Engineer: A methionine sits on a helix at this site, among polar side chains and near a stretch of strand. What protein is it in?

Analyst: BolA-like protein 3 from a mollusc. All structures and binding effects here are computed estimates that only experiments could confirm.

Engineer: The target sequence is: MTEGEQKIFQVLKKKFPKHTEIQVADISGGCGAMFEVSIEAEEFRGLKTVKQHMLVNQALKEEIAQMHGMRINTKVPS

The starting minibinder, our first parent, is: NKKKEEEELRDRLEEFVMESLYEMEDRILRRFGVDVIYPFYFDEKGRLHIRVHFKAPPSKEEEVRRIIRDKVREIRRKVEEMRQ

Here is the predicted structure of the unmutated complex.
């Protein structure tokens, strides 16, 4: 993982301790400008998709301020 | 409780912004086939920052950019209205 991917991964791991899956990919060719985040976590159960994405956006507030873009995918564990 | 009220307002503002951006993304994708990415955040002074990234054919780029610009302006106006 790139340094930016590692940073985002560690923040999500800390903020979502009940996660079952976290994937972070730099989608800007390694420039650290654009990331795609996919997270499966029990914390999302019972929440509408927008609310799930809000939690991720809030968790990464500092990181988002330093990037150009982020795509968020969320899932509730089976 | 002032801190709790500020957090509740921020949550409502964030939900509104995210829903509005997702609605615009869906319309642009359907109308132009263009994928748009919009992370946003509120800074420590409460100012809304919206970053927009898209790739469109040159023939569609200006129209997509105009739609995004108009919607972002509308979102900013509504956010200020919600704070009052």
């Amino acid at each position: 993982m790139t340094e930016g991917e590692q940073k985002i991964f560690q923040v999500l791991k800390k903020k979502f301790p009940k996660h079952t899956e976290i994937q972070v990919a730099d989608i800007s060719g390694g420039c650290g400008a654009m990331f795609e985040v996919s997270i499966e976590a029990e914390e999302f159960r019972g929440l509408k998709t927008v609310k799930q994405h809000m939690l991720v956006n809030q968790a990464l507030k500092e990181e988002i301020a330093q990037m150009h873009g982020m795509r968020i995918n969320t899932k509730v564990p089976s | 409780n002032k801190k709790k009220e500020e957090e509740e307002l921020r949550d409502r503002l964030e939900e509104f912004v995210m829903e509005s951006l997702y609605e615009m993304e869906d319309r642009i994708l359907r109308r132009f086939g263009v994928d748009v990415i919009y992370p946003f955040y509120f800074d420590e002074k409460g100012r809304l920052h919206i970053r927009v990234h898209f790739k469109a054919p040159p023939s569609k780029e200006e129209e997509v950019r105009r739609i995004i610009r108009d919607k972002v302006r509308e979102i900013r106006r509504k956010v200020e209205e919600m704070r009052q």

Binder D11, on the first helix, hydrogen-bonds to target Q58. Does D11N do anything to binding?

Analyst: Not really, it's predicted to be neutral, so the parent stays. N11 only grazes target M54 and Q58, suggesting the hydrogen bond is dispensable.

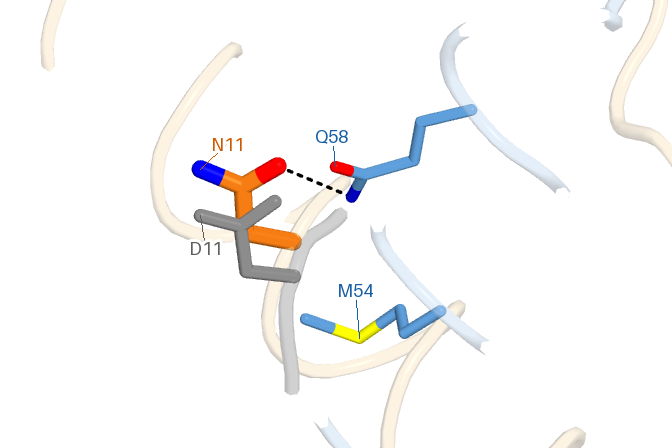
D11N beside target M54 and Q58, with the old side chain gray, the new one orange and target residues blue. The close-ups each come from a single predicted structure, whose polar contacts are dashed; a bond that most other predictions lack is treated as absent in the text.

Engineer: Binder E19 rests against target V50, while Y38, on the first strand, has no steady contact. Is E19L+Y38W bad news?

Analyst: No, predicted binding improves greatly, and this becomes the parent. L19 still packs on V50, and W38 brushes target H68, G69 and M70. Leucine plausibly suits a greasy valine better than a carboxylate does, but either mutation could be responsible.

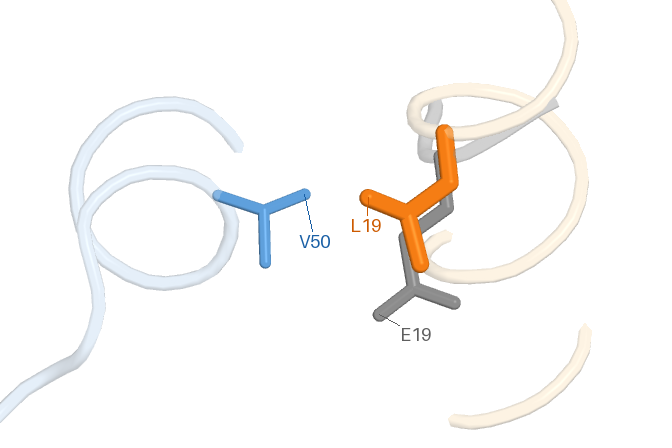
E19L with target V50.

Engineer: Binder M18 lies against target V50, H53, M54 and N57. Does M18I weaken binding?

Analyst: Yes, severely in the prediction. No reliable pose emerges. Isoleucine branches near the backbone and may not fit where flexible methionine does.

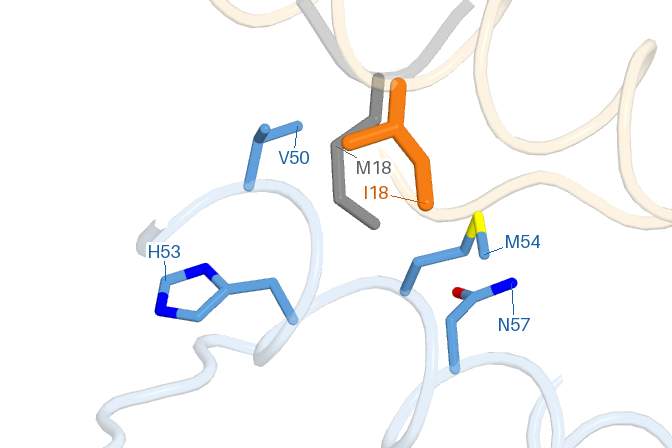
M18I amid target V50, H53, M54 and N57.

Engineer: Does M18F, at that same patch, impair binding?

Analyst: Yes, modelled binding is badly impaired. F18 touches the same residues, but binder E14 loses target Q58 and pairs with K61, and binder V36 loses a backbone hydrogen bond to target R71. The rigid ring may shift the surrounding fit.

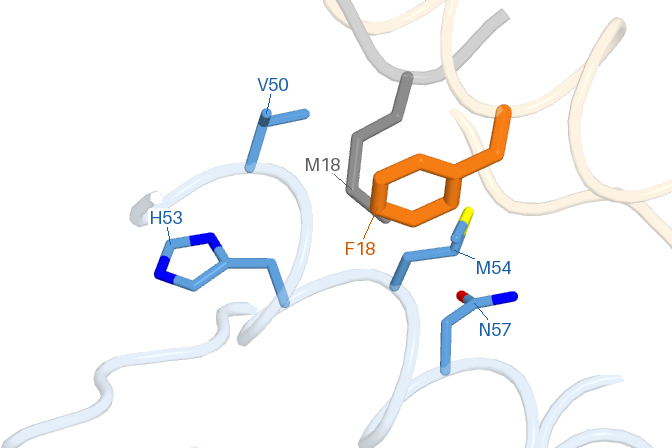
M18F amid target V50, H53, M54 and N57.

Engineer: Binder Y41, on the first strand, covers target K61, I64 and A65. With Y41R, is the binder less sticky?

Analyst: Yes, it's expected to be far less sticky, and its placement becomes uncertain. Arginine probably covers this nonpolar surface poorly and brings positive charge near K61.

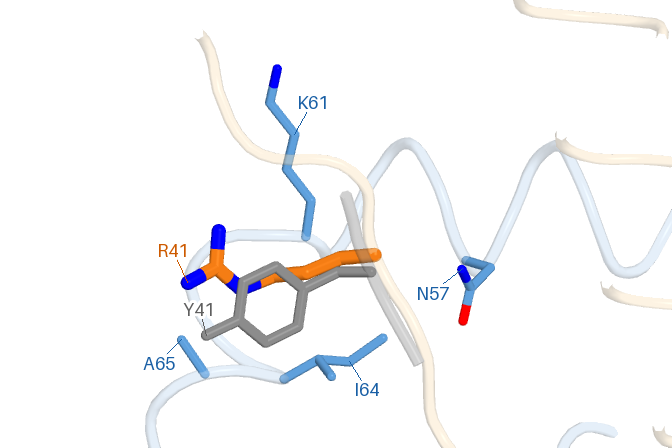
Y41R near target N57, K61, I64 and A65.

Engineer: Binder M18 occupies the patch by target M54, and E25 just skims target R71. After M18K+E25T, does the binder attach better?

Analyst: No, far less well by the prediction, with no trustworthy pose. A charge in methionine's packed position is a likely cause, though E25T may contribute.

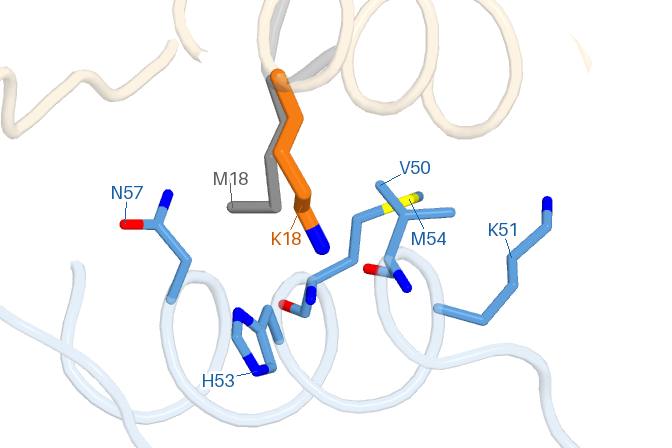
M18K laid onto the parent's pose, with target V50, K51, H53, M54 and N57.

Engineer: Binder F40 packs against target N57 and makes a backbone hydrogen bond with it. Does F40A affect binding at all?

Analyst: Yes, it sharply weakens predicted binding, and the docking is unresolved. Alanine keeps the backbone groups, so the ring itself probably matters, through packing or by supporting the binder's fold.

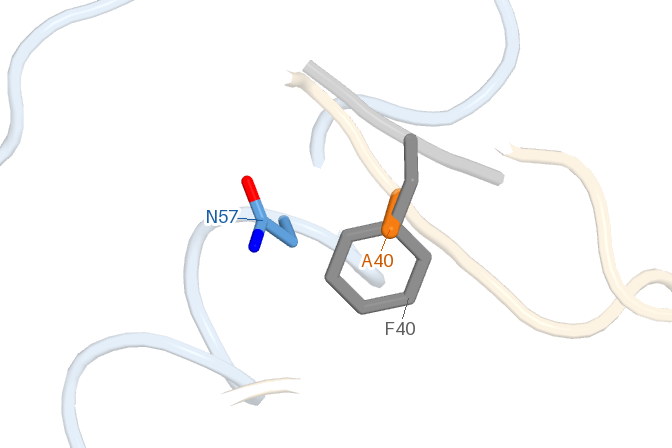
F40A beside target N57.

Engineer: Binder L19 touches target V50, and P39, on the first strand, touches target I64, H68 and G69. Is L19F+P39D bad news?

Analyst: Yes, predicted binding is worse. F19 has no steady contact. D39 hydrogen-bonds to the G69 backbone and binder W38 pairs backbones with target M70, but binder E15 loses its salt bridge to target K51, and F40 its bond to N57. Either the bulky ring or a charge beside I64 could be at fault.

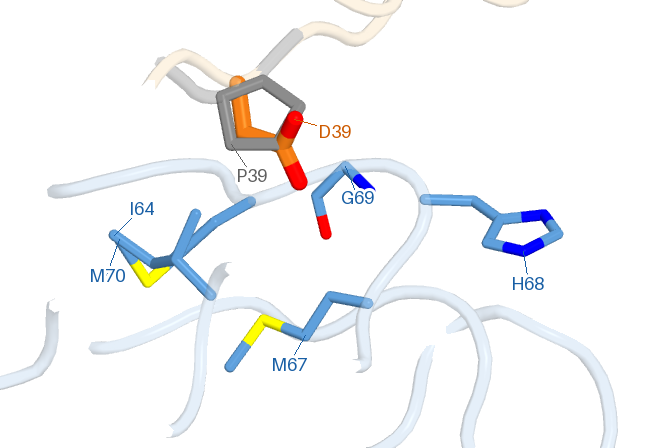
P39D with target I64, M67, H68, G69 and M70.

Engineer: Binder E14, on the first helix, packs against target Q58 and hydrogen-bonds to it. Does E14M weaken binding?

Analyst: Yes, the computed loss is large, and no convincing complex forms. Methionine has similar reach but lacks the carboxylate, which suggests the polar contact matters.

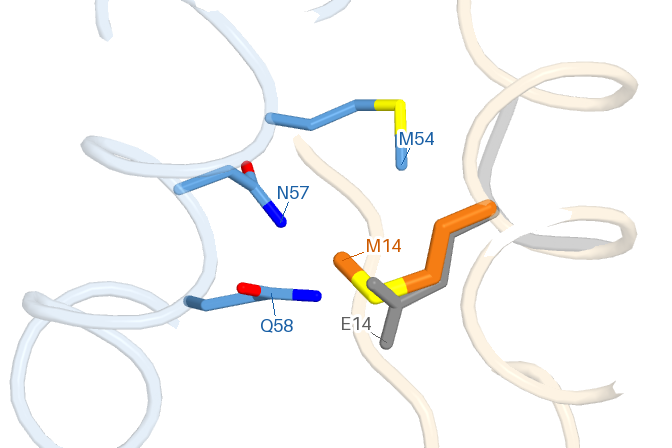
E14M near target M54, N57 and Q58.

Engineer: Binder D11 hardly reaches target M54 and Q58 in this parent, and L19 sits on V50. Does D11E+L19E impair binding?

Analyst: Yes, heavily in the model. E11 gains a salt bridge to target K51 and E19 still touches V50, while binder I37 loses target M34. The result fits a preference for leucine at 19, although D11E isn't ruled out.

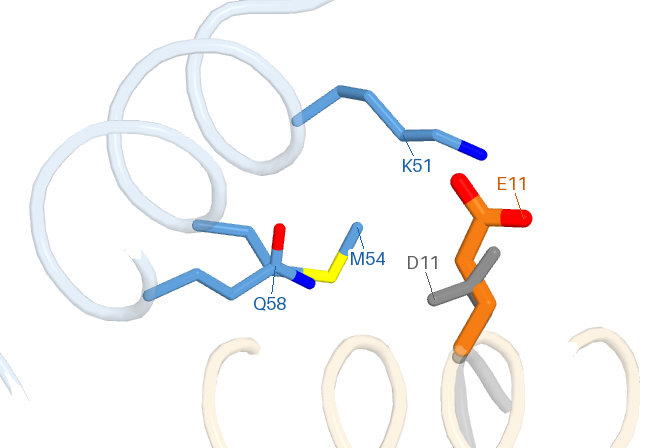
D11E with target K51, M54 and Q58.

Engineer: Binder E14 bonds to target Q58, while E15 packs on target V50 and M54 and forms a salt bridge with K51. Does E14L+E15D make the binder less sticky?

Analyst: Yes, much less sticky, as predicted, and the pose is unreliable. Leucine cannot hydrogen-bond to Q58, and aspartate may fall short of K51. Their effects can't be separated.

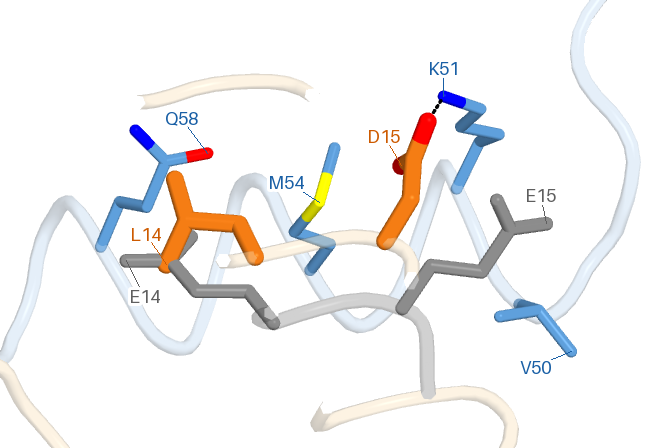
E14L+E15D near target V50, K51, M54 and Q58.

Engineer: Binder P39 lies on target I64, H68 and G69. After P39V, does the binder attach better?

Analyst: Yes, far better in the prediction, making this the parent. V39 packs on target I64, M67, G69 and M70, and binder W38 gains a backbone hydrogen bond with M70. Valine favors strands and fits nonpolar neighbors. That bond also appears with L19F+P39D, so side-chain fit probably matters too.

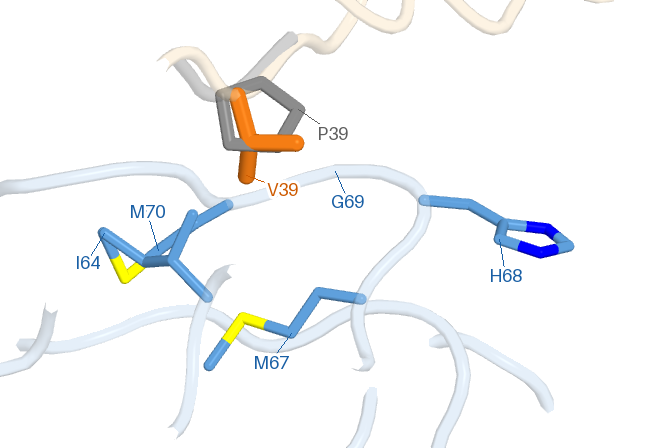
P39V with target I64, M67, H68, G69 and M70.

Engineer: Binder E44, in a loop, is only just in contact with target K61. Does E44D change binding?

Analyst: Not really, the estimate is about the same and the parent stays. D44 forms a salt bridge with K61, but an exposed ion pair may add little in water.

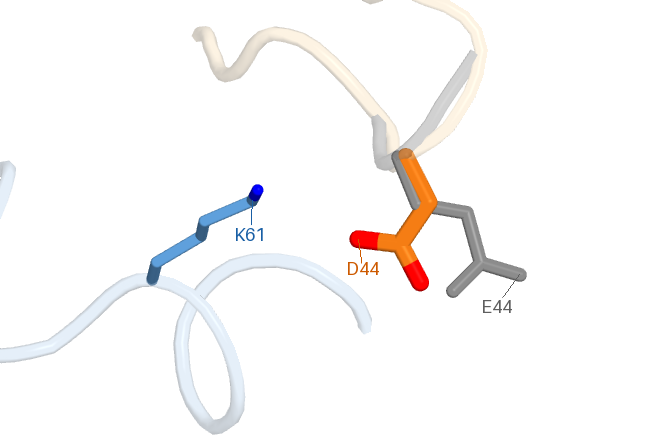
E44D beside target K61.

Engineer: Binder V39 nestles among target I64, M67, G69 and M70. Is V39L bad news?

Analyst: Yes, modelled binding drops. L39 trades M70 for H68, and hydrogen bonds vanish between binder F42 and target K61, and between binder R51 and target I64. The longer side chain may nudge the strand out of place.

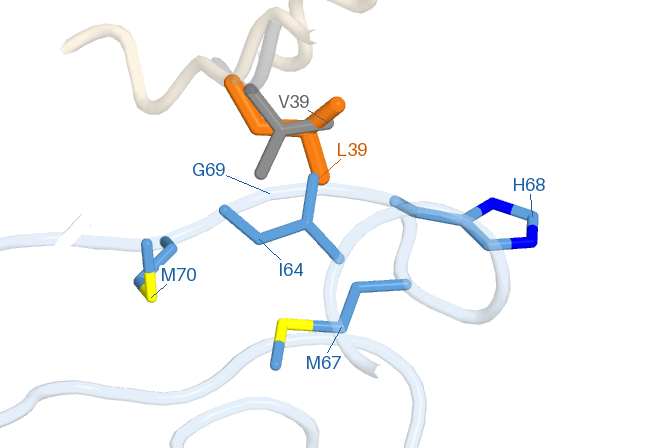
V39L with target I64, M67, H68, G69 and M70.

Engineer: Binder E14 bonds to target Q58, and I37, on the first strand, packs on target M34, G69, M70 and R71. Does E14D+I37T weaken binding?

Analyst: Yes, it's predicted to. D14 keeps the Q58 bond and touches target M54, whereas T37 retains only R71. Lost nonpolar packing at 37 seems the likelier cause, though neither mutation appears alone.

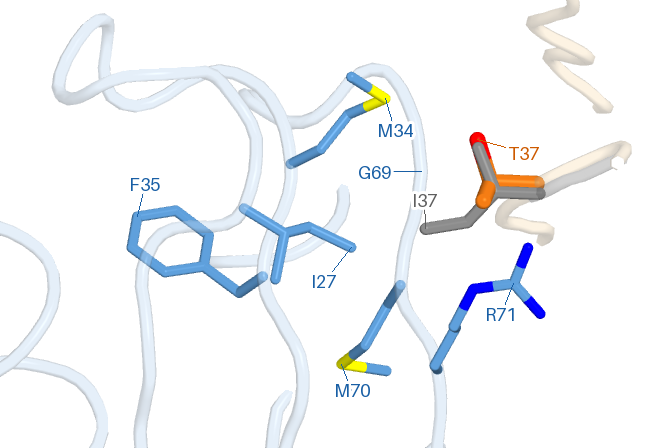
I37T with target I27, M34, F35, G69, M70 and R71.

Engineer: Binder Y41 now rests on target I64 and A65. Does Y41F impair binding?

Analyst: No, predicted binding is left about intact, and the parent stays. F41 keeps both contacts, so the ring seems to matter more than the hydroxyl.

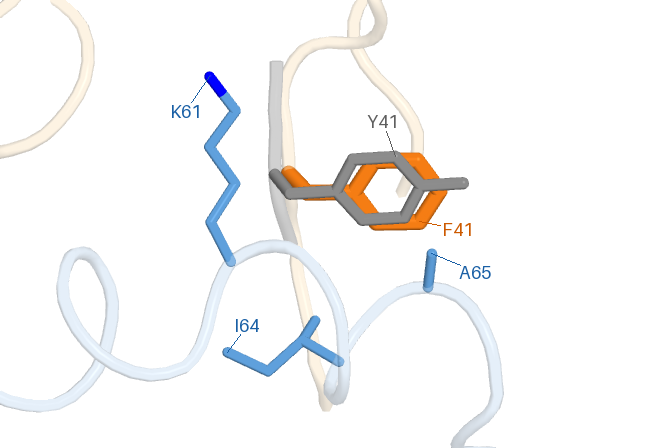
Y41F near target K61, I64 and A65.

Engineer: Which design is best overall?

Analyst: The one carrying E19L+Y38W+P39V, predicted to bind far better than the start, with a confidently modelled interface.

Its sequence is: NKKKEEEELRDRLEEFVMLSLYEMEDRILRRFGVDVIWVFYFDEKGRLHIRVHFKAPPSKEEEVRRIIRDKVREIRRKVEEMRQ

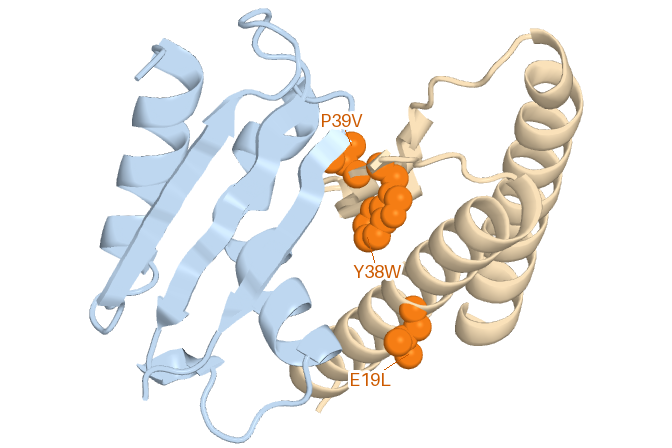
The final complex, with the target pale blue, the binder pale orange and side chains that differ from the start as orange spheres.

Engineer: What does this target want from a binder?

Analyst: On the binder's helix, the predictions favor flexible M18 against target V50, H53, M54 and N57, and a carboxylate at 14 for target Q58. The best design also has E15 reaching target K51 and L19 on V50, though these never change alone.

On the binder's strand, they favor compact, branched V39 by target I64 and M70, the ring of F40 at N57, and tyrosine or phenylalanine at 41 over I64 and A65. Nonpolar I37 by target M34 probably helps, and W38 pairs backbones with M70.

They argue against isoleucine, phenylalanine or probably lysine at binder position 18, a nonpolar residue at 14, leucine at 39, alanine at 40 and arginine at 41. Extra salt bridges at the rim bring no evident predicted gain.